Student: A phenylalanine stands exposed on a helix of our target, a DinB family protein from Chloroflexota. What are the sequences?

The target is: MQAIEMLFQIRSLIARAVDGLSEDAFFTIPSGFDNNIAWNLGHIIVTQQALLYRLSGLPLYVSKEQVAMFRTGTSPADWSEKPDIAGLLVQLADHPQKLVEDYHVGKFQTYQPYTTSTGVTLNSFEDAVAFNCFHEGLHSGAILSLKNFLTP

The starting minibinder is: MTLKEIISKLIKVIEKFGNDPELDEIKEKLEKLLKDPNADIMEVFRLMSKAYDLLEKNAKDEKERKKIFKERAKQFKEAYLYYADMLESGQQQ

Predicted complex (target, then binder):
Amino acid sequence: MQAIEMLFQIRSLIARAVDGLSEDAFFTIPSGFDNNIAWNLGHIIVTQQALLYRLSGLPLYVSKEQVAMFRTGTSPADWSEKPDIAGLLVQLADHPQKLVEDYHVGKFQTYQPYTTSTGVTLNSFEDAVAFNCFHEGLHSGAILSLKNFLTP
Amino acid sequence: MTLKEIISKLIKVIEKFGNDPELDEIKEKLEKLLKDPNADIMEVFRLMSKAYDLLEKNAKDEKERKKIFKERAKQFKEAYLYYADMLESGQQQ
């Protein structure tokens, strides 16, 4: 499926964007922003798991703690502890390949219909992969905006 | 870093930490890719993911698991940076 290949491309752009950043750069919430780079990385990770795995009735590759930390409606301003950046980067890199393998062995059999906040209804795994590409692109743009503000 | 260097480093990690017939099979596939001038980065991602899952599962203790995890993070970063470079070159066709 070409949409799954696009996820690899998006993850490579994210890898380029955050390469060489200091730990402080990941966790700073700049003036005028509601979150930071670390939150956007975690949000990309947990949202893919929700859209593709939870709504397919499958176990996630992320913990309940990670979902609670990064799901829609959360903020890094409320974190009691900072997430492990190295761990997030491993997940970011690994999960597209796990998705390809799970797809090829036929794990995605059913899908719970879901209507996004934008009013788009996802009726299938394929719809969800396409929407996931859009969502990761949106948050990749957020990461680039944060980076540009932090590292002129 | 070149794709051949990425593949070679993964083979060395498997040789250092691996003791599993599935890892031997992955190593053989990587050795074929190393000789292939048209090696597919997507196949390298697939084999890398499978190899590191097995290496972490089979680690003899937590100290070894942490060493493998550090190497996983490093090698995946190198592979995605290579892929990003490849995409930029392809966009100008």

Tutor: That residue is the target's Phe8, on a mostly helical surface facing the binder's third and fourth helices. Each change is judged by how a prediction rates the interface, so structures and outcomes alike are computed, not measured. Substituted residues are always the binder's, and their contact partners are the target's.

Student: The first design has Phe69 to Tyr and Ala84 to Glu. Phe69 rests on Gly87 and Val90, and Ala84 on Ser12 and Arg16. What happens?

Tutor: It scores far below the start, with no reliable placement on the target. Glutamate may be too large for alanine's space, though either substitution could be responsible.

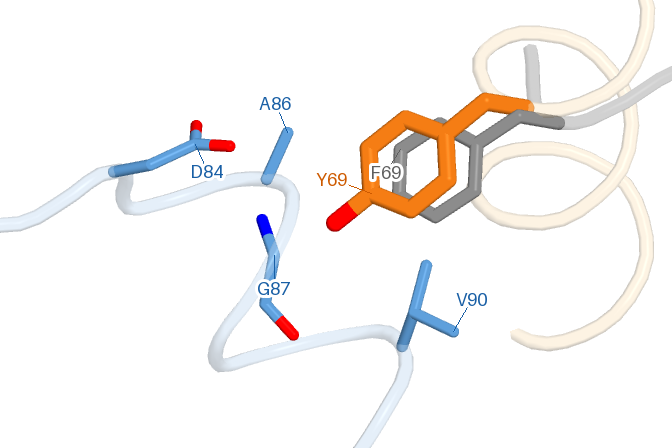
Phe69 to Tyr near the target's Gly87 and Val90, with the old side chain gray, the new one orange and target residues blue. Only one of the repeated predictions is pictured each time, with dashes for its possible hydrogen bonds; a bond that most other predictions lack is treated as absent in the text.

Student: What about Leu81 to Ala alone? The leucine lies against Arg16 and Asp19.

Tutor: That scores below the start, and the binding arrangement becomes uncertain. Alanine is probably too short to cover the carbon portions of those charged side chains.

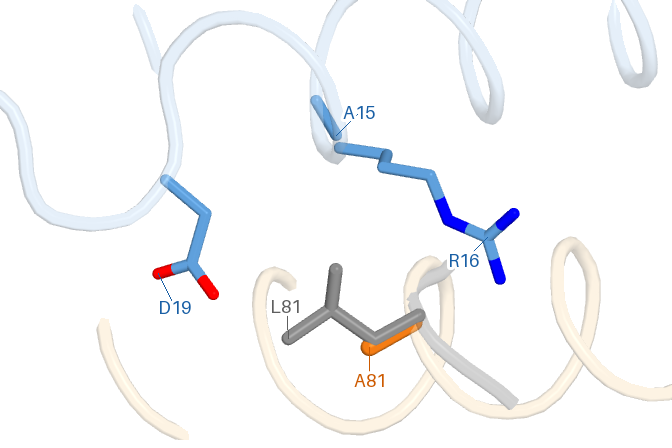
Leu81 to Ala beside the target's Ala15, Arg16 and Asp19.

Student: Next come Arg46 to Ala and Tyr80 to Phe. Arg46 touches Gln97. Tyr80 sits among Phe8, Arg11, Ser12 and Ala93, hydrogen bonding to Ala93's backbone.

Tutor: The design falls below the start, without a dependable pose. Phenylalanine cannot make that hydrogen bond and alanine has little reach, so either loss might matter.

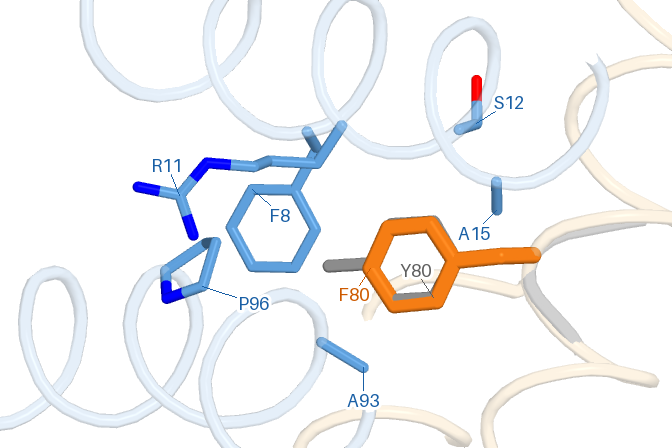
Tyr80 to Phe among the target's Phe8, Arg11, Ser12 and Ala93.

Student: And Tyr80 to Leu with Tyr83 to Met? Tyr83 contacts Phe8, Gln9 and Ser12.

Tutor: It scores about level with the start, which stays our base. Leu80 meets Arg11, Ser12, Ala15 and Ala93, while Met83 keeps Phe8 and Ser12. The binder's Ser49 gains hydrogen bonds to Asp94 and Lys98. New contacts may offset the lost ones, so Tyr80's hydroxyl appears dispensable here.

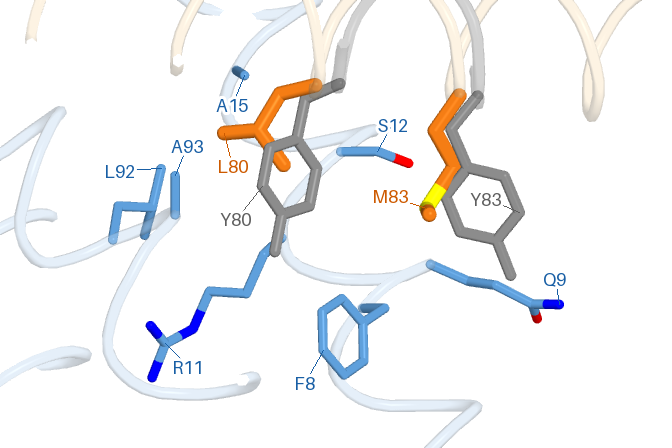
Tyr80 to Leu and Tyr83 to Met near the target's Phe8, Ser12 and Ala93.

Student: Now Met42 to Tyr and Arg72 to Lys. Met42 leans on Phe8. Arg72 touches Val90 and forms a salt bridge with Asp94, close to the positive Lys98.

Tutor: This scores above the start and becomes the best design so far. Tyr42 keeps Phe8 and hydrogen bonds to Glu5. Lys72 retains both partners without approaching Lys98, which may ease repulsion, and the binder's Ser49 again bonds to Asp94 and Lys98. The credit can't be divided.

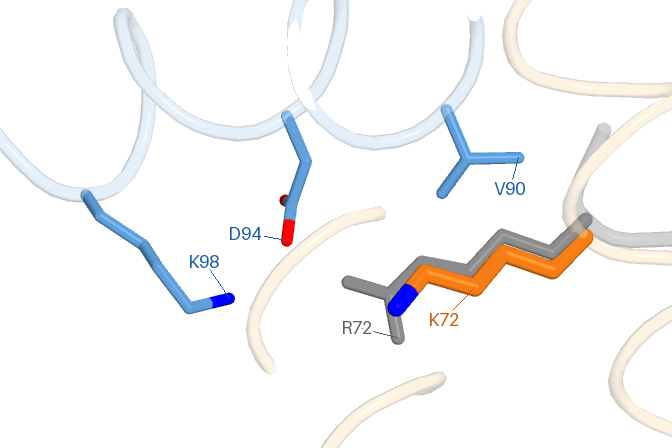
Arg72 to Lys near the target's Val90, Asp94 and Lys98.

Student: From there, what of Phe69 to Ser and Leu81 to Ile? Phe69 covers Val90, and Leu81 touches Arg16 and Asp19, with a backbone hydrogen bond to Arg16.

Tutor: The result is far below the best design so far. Ser69 makes no lasting contact, while Ile81 keeps both neighbours but lacks the hydrogen bond. Uncovering the nonpolar Val90 is a plausible cost.

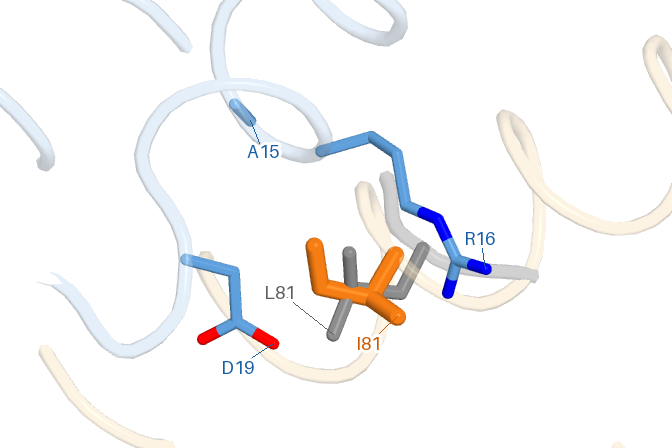
Leu81 to Ile beside the target's Ala15, Arg16 and Asp19.

Student: How about Phe45 to His and Arg46 to Phe? Phe45 meets Phe8 and Gln97, whereas Arg46 only grazes Gln97 and Glu101.

Tutor: That also scores far below, and the prediction cannot place the binder convincingly. Histidine brings polarity to a nonpolar contact and phenylalanine puts a greasy ring near polar groups, so both are suspects.

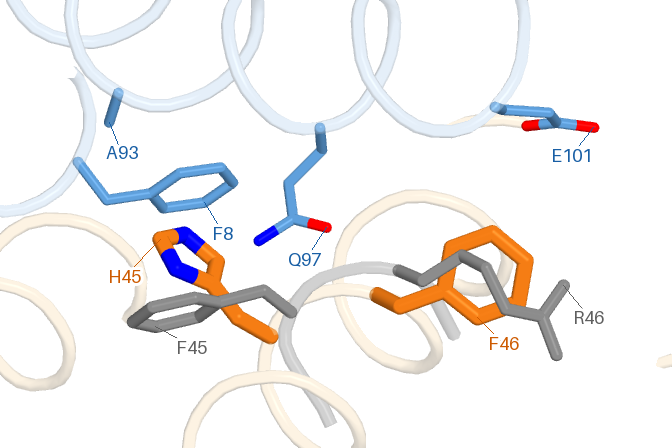
Phe45 to His and Arg46 to Phe near the target's Phe8, Gln97 and Glu101.

Student: Another design pairs Asp53 to Ile with Leu81 to Ile. Asp53 forms a salt bridge with Lys98, near the like-charged Asp94, and Leu81 still lies on Arg16 and Asp19.

Tutor: It lands far below the best design so far, with no trustworthy pose. Isoleucine at 53 cannot pair with lysine, and at 81 its early branch may fit poorly.

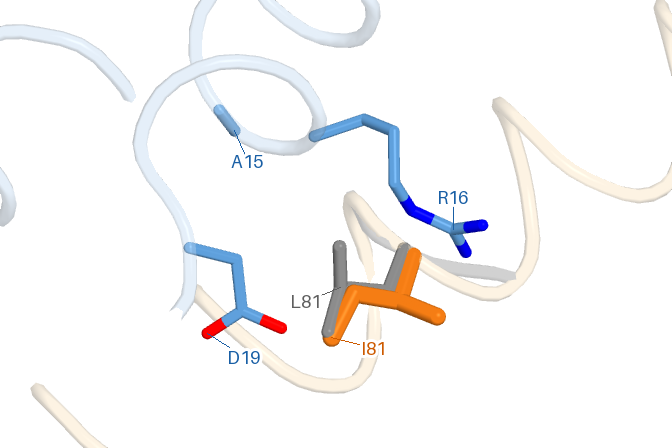
Leu81 to Ile, laid onto the earlier design's pose, beside the target's Arg16 and Asp19.

Student: What does Phe76 to Tyr do alone? The ring sits on Val90, Ala93 and Asp94.

Tutor: It scores above the best design so far and replaces it. Tyr76 stays on Ala93 and Asp94 and adds a hydrogen bond to Asp94. The likely gain is a hydroxyl that serves the carboxylate while the ring goes on packing.

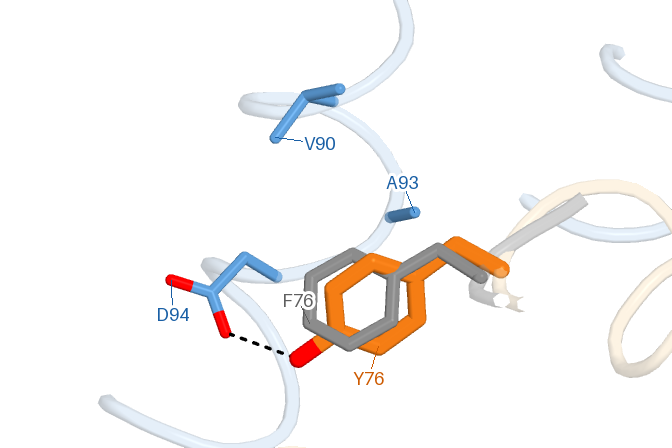
Phe76 to Tyr near the target's Val90, Ala93 and Asp94.

Student: Then Lys29 to Glu and Tyr42 to Met. Lys29, on the second helix, has no regular partner, and Tyr42 touches Glu5 and Phe8.

Tutor: This one scores above the Tyr76 design, and both substitutions carry forward. Glu29 makes no stable contact either, and the restored Met42 touches only Phe8. The contacts don't explain the gain, but tyrosine at 42 is evidently not required.

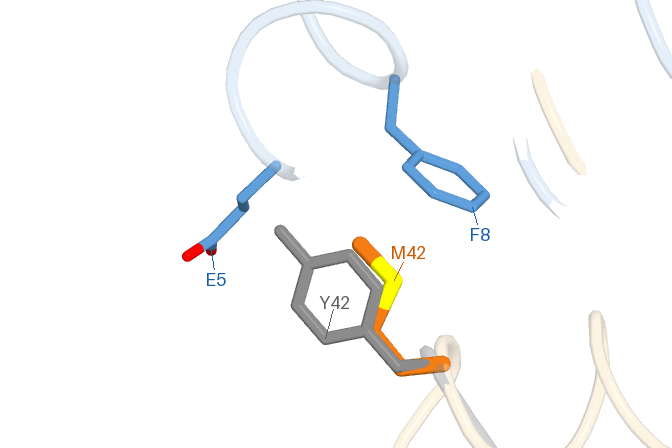
Tyr42 to Met beside the target's Glu5 and Phe8.

Student: What about Arg46 to Gln and Asp53 to Gln? They currently meet Gln97 and Lys98, respectively.

Tutor: Together they score below the best design so far. Gln46 just brushes Gln97 and Glu101, and Gln53 hydrogen bonds to Glu101. That neutral bond may be a poor trade for the Lys98 salt bridge.

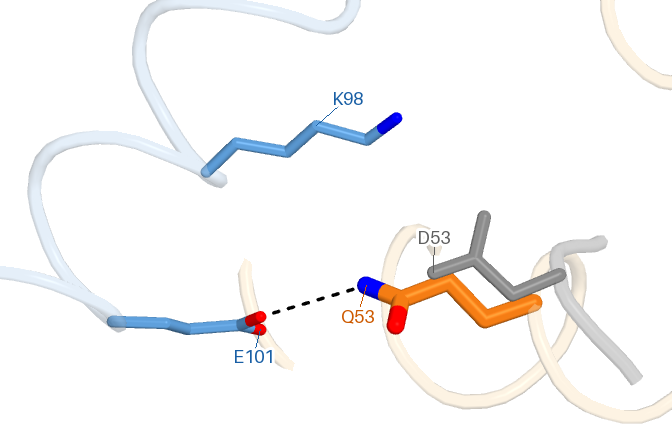
Asp53 to Gln near the target's Lys98 and Glu101.

Student: And Phe45 to Gln with Asp85 to Glu? Phe45 presses on Phe8, and Asp85 has a salt bridge to Arg16.

Tutor: The score drops far below. Gln45 hardly reaches Phe8 or Gln97, and Glu85 only skims Arg16 despite keeping its charge. The binder's Tyr80 also leaves Phe8. Poorer cover of that ring and the lost salt bridge could both contribute.

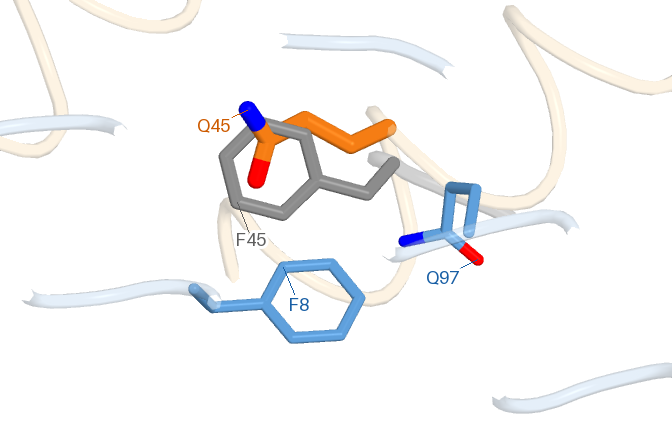
Phe45 to Gln near the target's Phe8 and Gln97.

Student: Next are Asp53 to Phe and Tyr80 to Trp. Asp53 pairs with Lys98, and Tyr80 occupies its niche between Phe8, Arg11, Ser12 and Ala93.

Tutor: This scores far below the best design so far and yields no settled pose. Tryptophan may overfill the niche, while phenylalanine at 53 removes a charge partner.

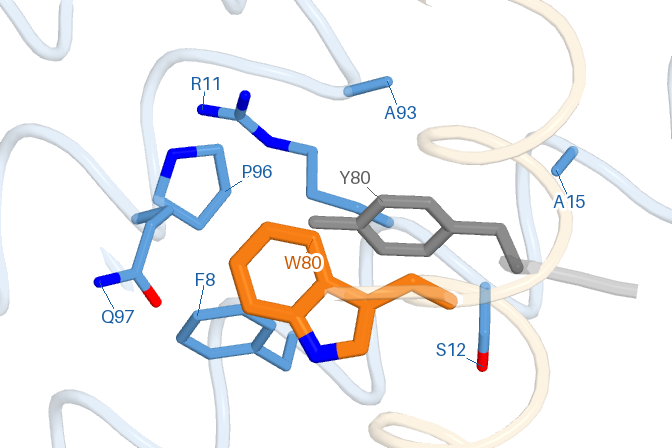
Tyr80 to Trp, laid onto the earlier design's pose, among the target's Phe8, Arg11, Ser12 and Ala93.

Student: What of Lys72 to Leu and Tyr83 to Gln? Lys72 lies on Val90, and Tyr83 on Phe8, Gln9 and Ser12.

Tutor: Again the design is far below, its placement doubtful. Leucine removes a positive charge near Asp94, and glutamine may not match the surface under Tyr83, but neither explanation is isolated.

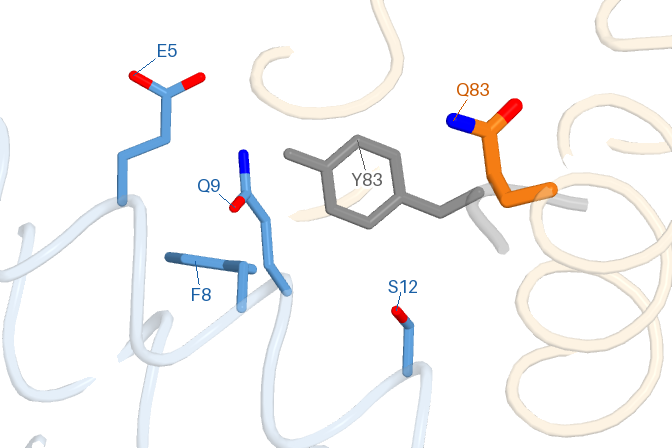
Tyr83 to Gln, laid onto the earlier design's pose, near the target's Phe8, Gln9 and Ser12.

Student: Now Arg46 to Thr, giving up the arginine on Gln97, with Tyr80 to Phe, giving up the hydroxyl bonded to Ala93.

Tutor: It scores far below the best design so far. Thr46 scarcely meets Gln97 or Glu101. Phe80 fills the same niche and adds Ala15, without the hydrogen bond. Since a Leu80 design held level without that bond, the change at 46 may share the cost.

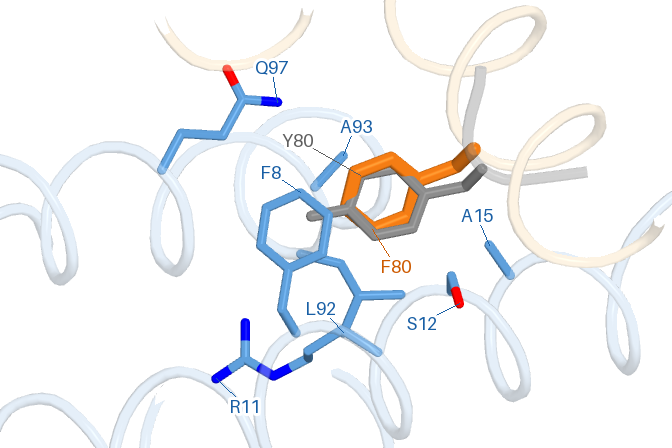
Tyr80 to Phe among the target's Phe8, Arg11, Ala15 and Ala93.

Student: How do Phe45 to Ile and Leu81 to Gln fare? Phe45 contacts Phe8, and Leu81 spans Ala15, Arg16 and Asp19.

Tutor: They score far below. Ile45 loses Phe8 and only grazes Gln97, while Gln81 makes slight contact with Arg16 and Asp19. Packing thins at both places, suggesting that shape matters at 45 as well as nonpolar character.

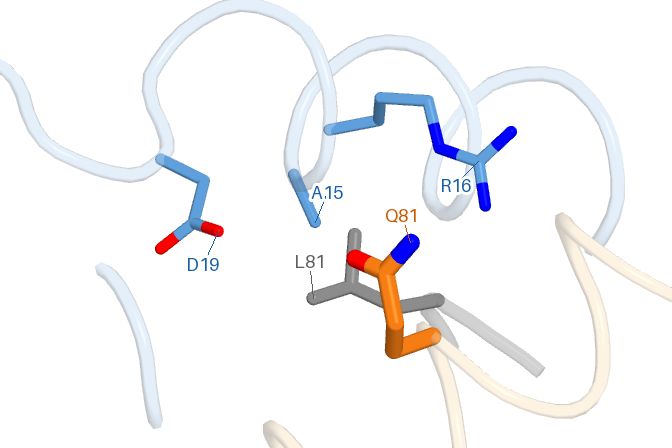
Leu81 to Gln beside the target's Ala15, Arg16 and Asp19.

Student: And Asp53 to Glu with Ala73 to Gln? Asp53 holds Lys98, and Ala73 hardly touches Val90.

Tutor: The pair scores below the best design so far. Gln73 reaches Ala86 and Val90, but Glu53 loses the salt bridge and merely brushes Lys98. That pairing seems to depend on length as well as charge.

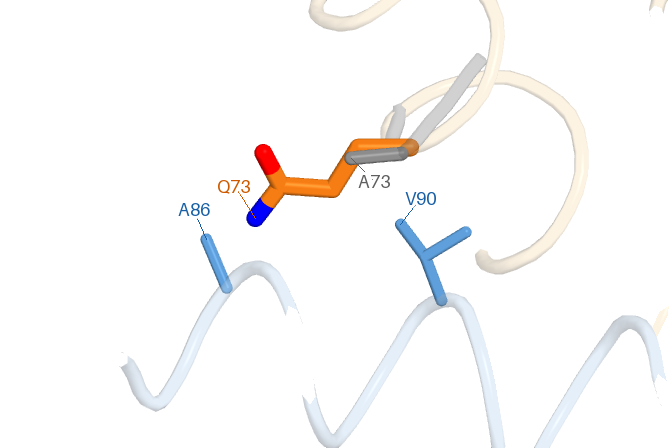
Ala73 to Gln near the target's Ala86 and Val90.

Student: What about Phe45 to Leu and Tyr83 to Asn? Both rings touch Phe8, and Tyr83 also meets Gln9 and Ser12.

Tutor: This scores above the best design so far and takes its place. Leu45 lies against Phe8 and Gln97. Asn83 keeps Phe8 and hydrogen bonds to Gln9 and Ser12. The binder's Ile41 now reaches Phe8, and its Tyr80 bonds to Gln97. Smaller side chains may let the helices seat more closely, though neither substitution appears alone.

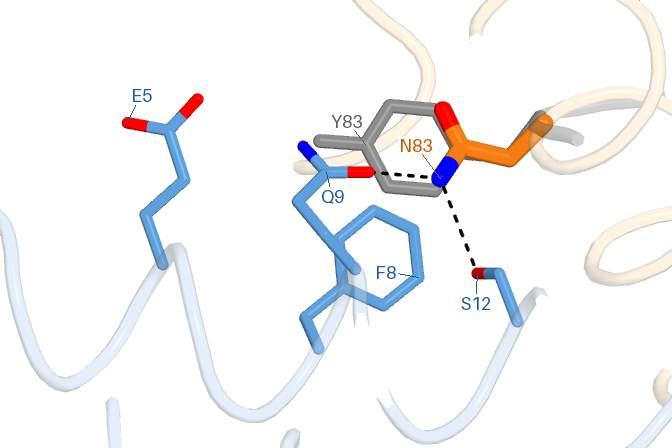
Tyr83 to Asn near the target's Phe8, Gln9 and Ser12.

Student: Which design is best overall?

Tutor: That last one, which scores far above the start with a confidently predicted interface. It carries Lys29 to Glu, Phe45 to Leu, Arg72 to Lys, Phe76 to Tyr and Tyr83 to Asn.

Its sequence is: MTLKEIISKLIKVIEKFGNDPELDEIKEELEKLLKDPNADIMEVLRLMSKAYDLLEKNAKDEKERKKIFKEKAKQYKEAYLYNADMLESGQQQ

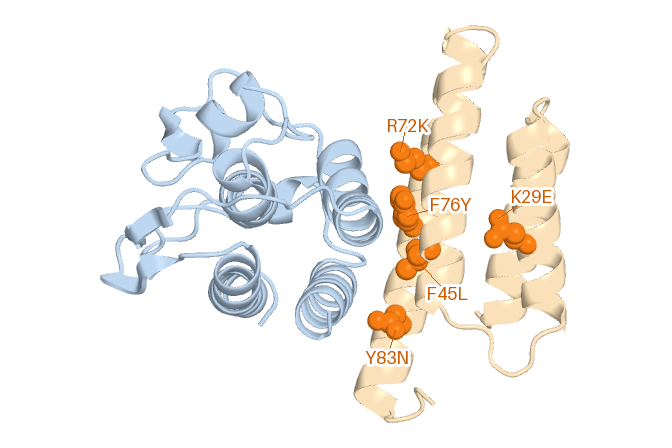
The whole final complex, with the target pale blue, the binder pale orange and side chains that differ from the start as orange spheres.

Student: So what does this target want from a binder?

Tutor: The predictions favor nonpolar cover for the target's Phe8 from the binder's Ile41, Met42 and Leu45, with Tyr80 in the neighbouring niche. They favor leucine at 81 against Arg16 and Asp19, and keep Phe69 and Lys72 over Val90.

Around that packing, they favor polar groups of the right reach: binder Tyr76 to target Asp94, Asn83 to Gln9 and Ser12, Ser49 to Asp94 and Lys98, and Asp53 to Lys98. Salt bridges from the binder's Lys77 to Asp19 and Glu88 to Arg16 complete the edge.

Avoid shrinking Leu81 to alanine. Be wary too of polar residues or isoleucine at 45, tryptophan at 80, and replacing Arg46, Asp53 or Phe69, although those warnings come from paired substitutions. Only Tyr76 shows a predicted gain on its own.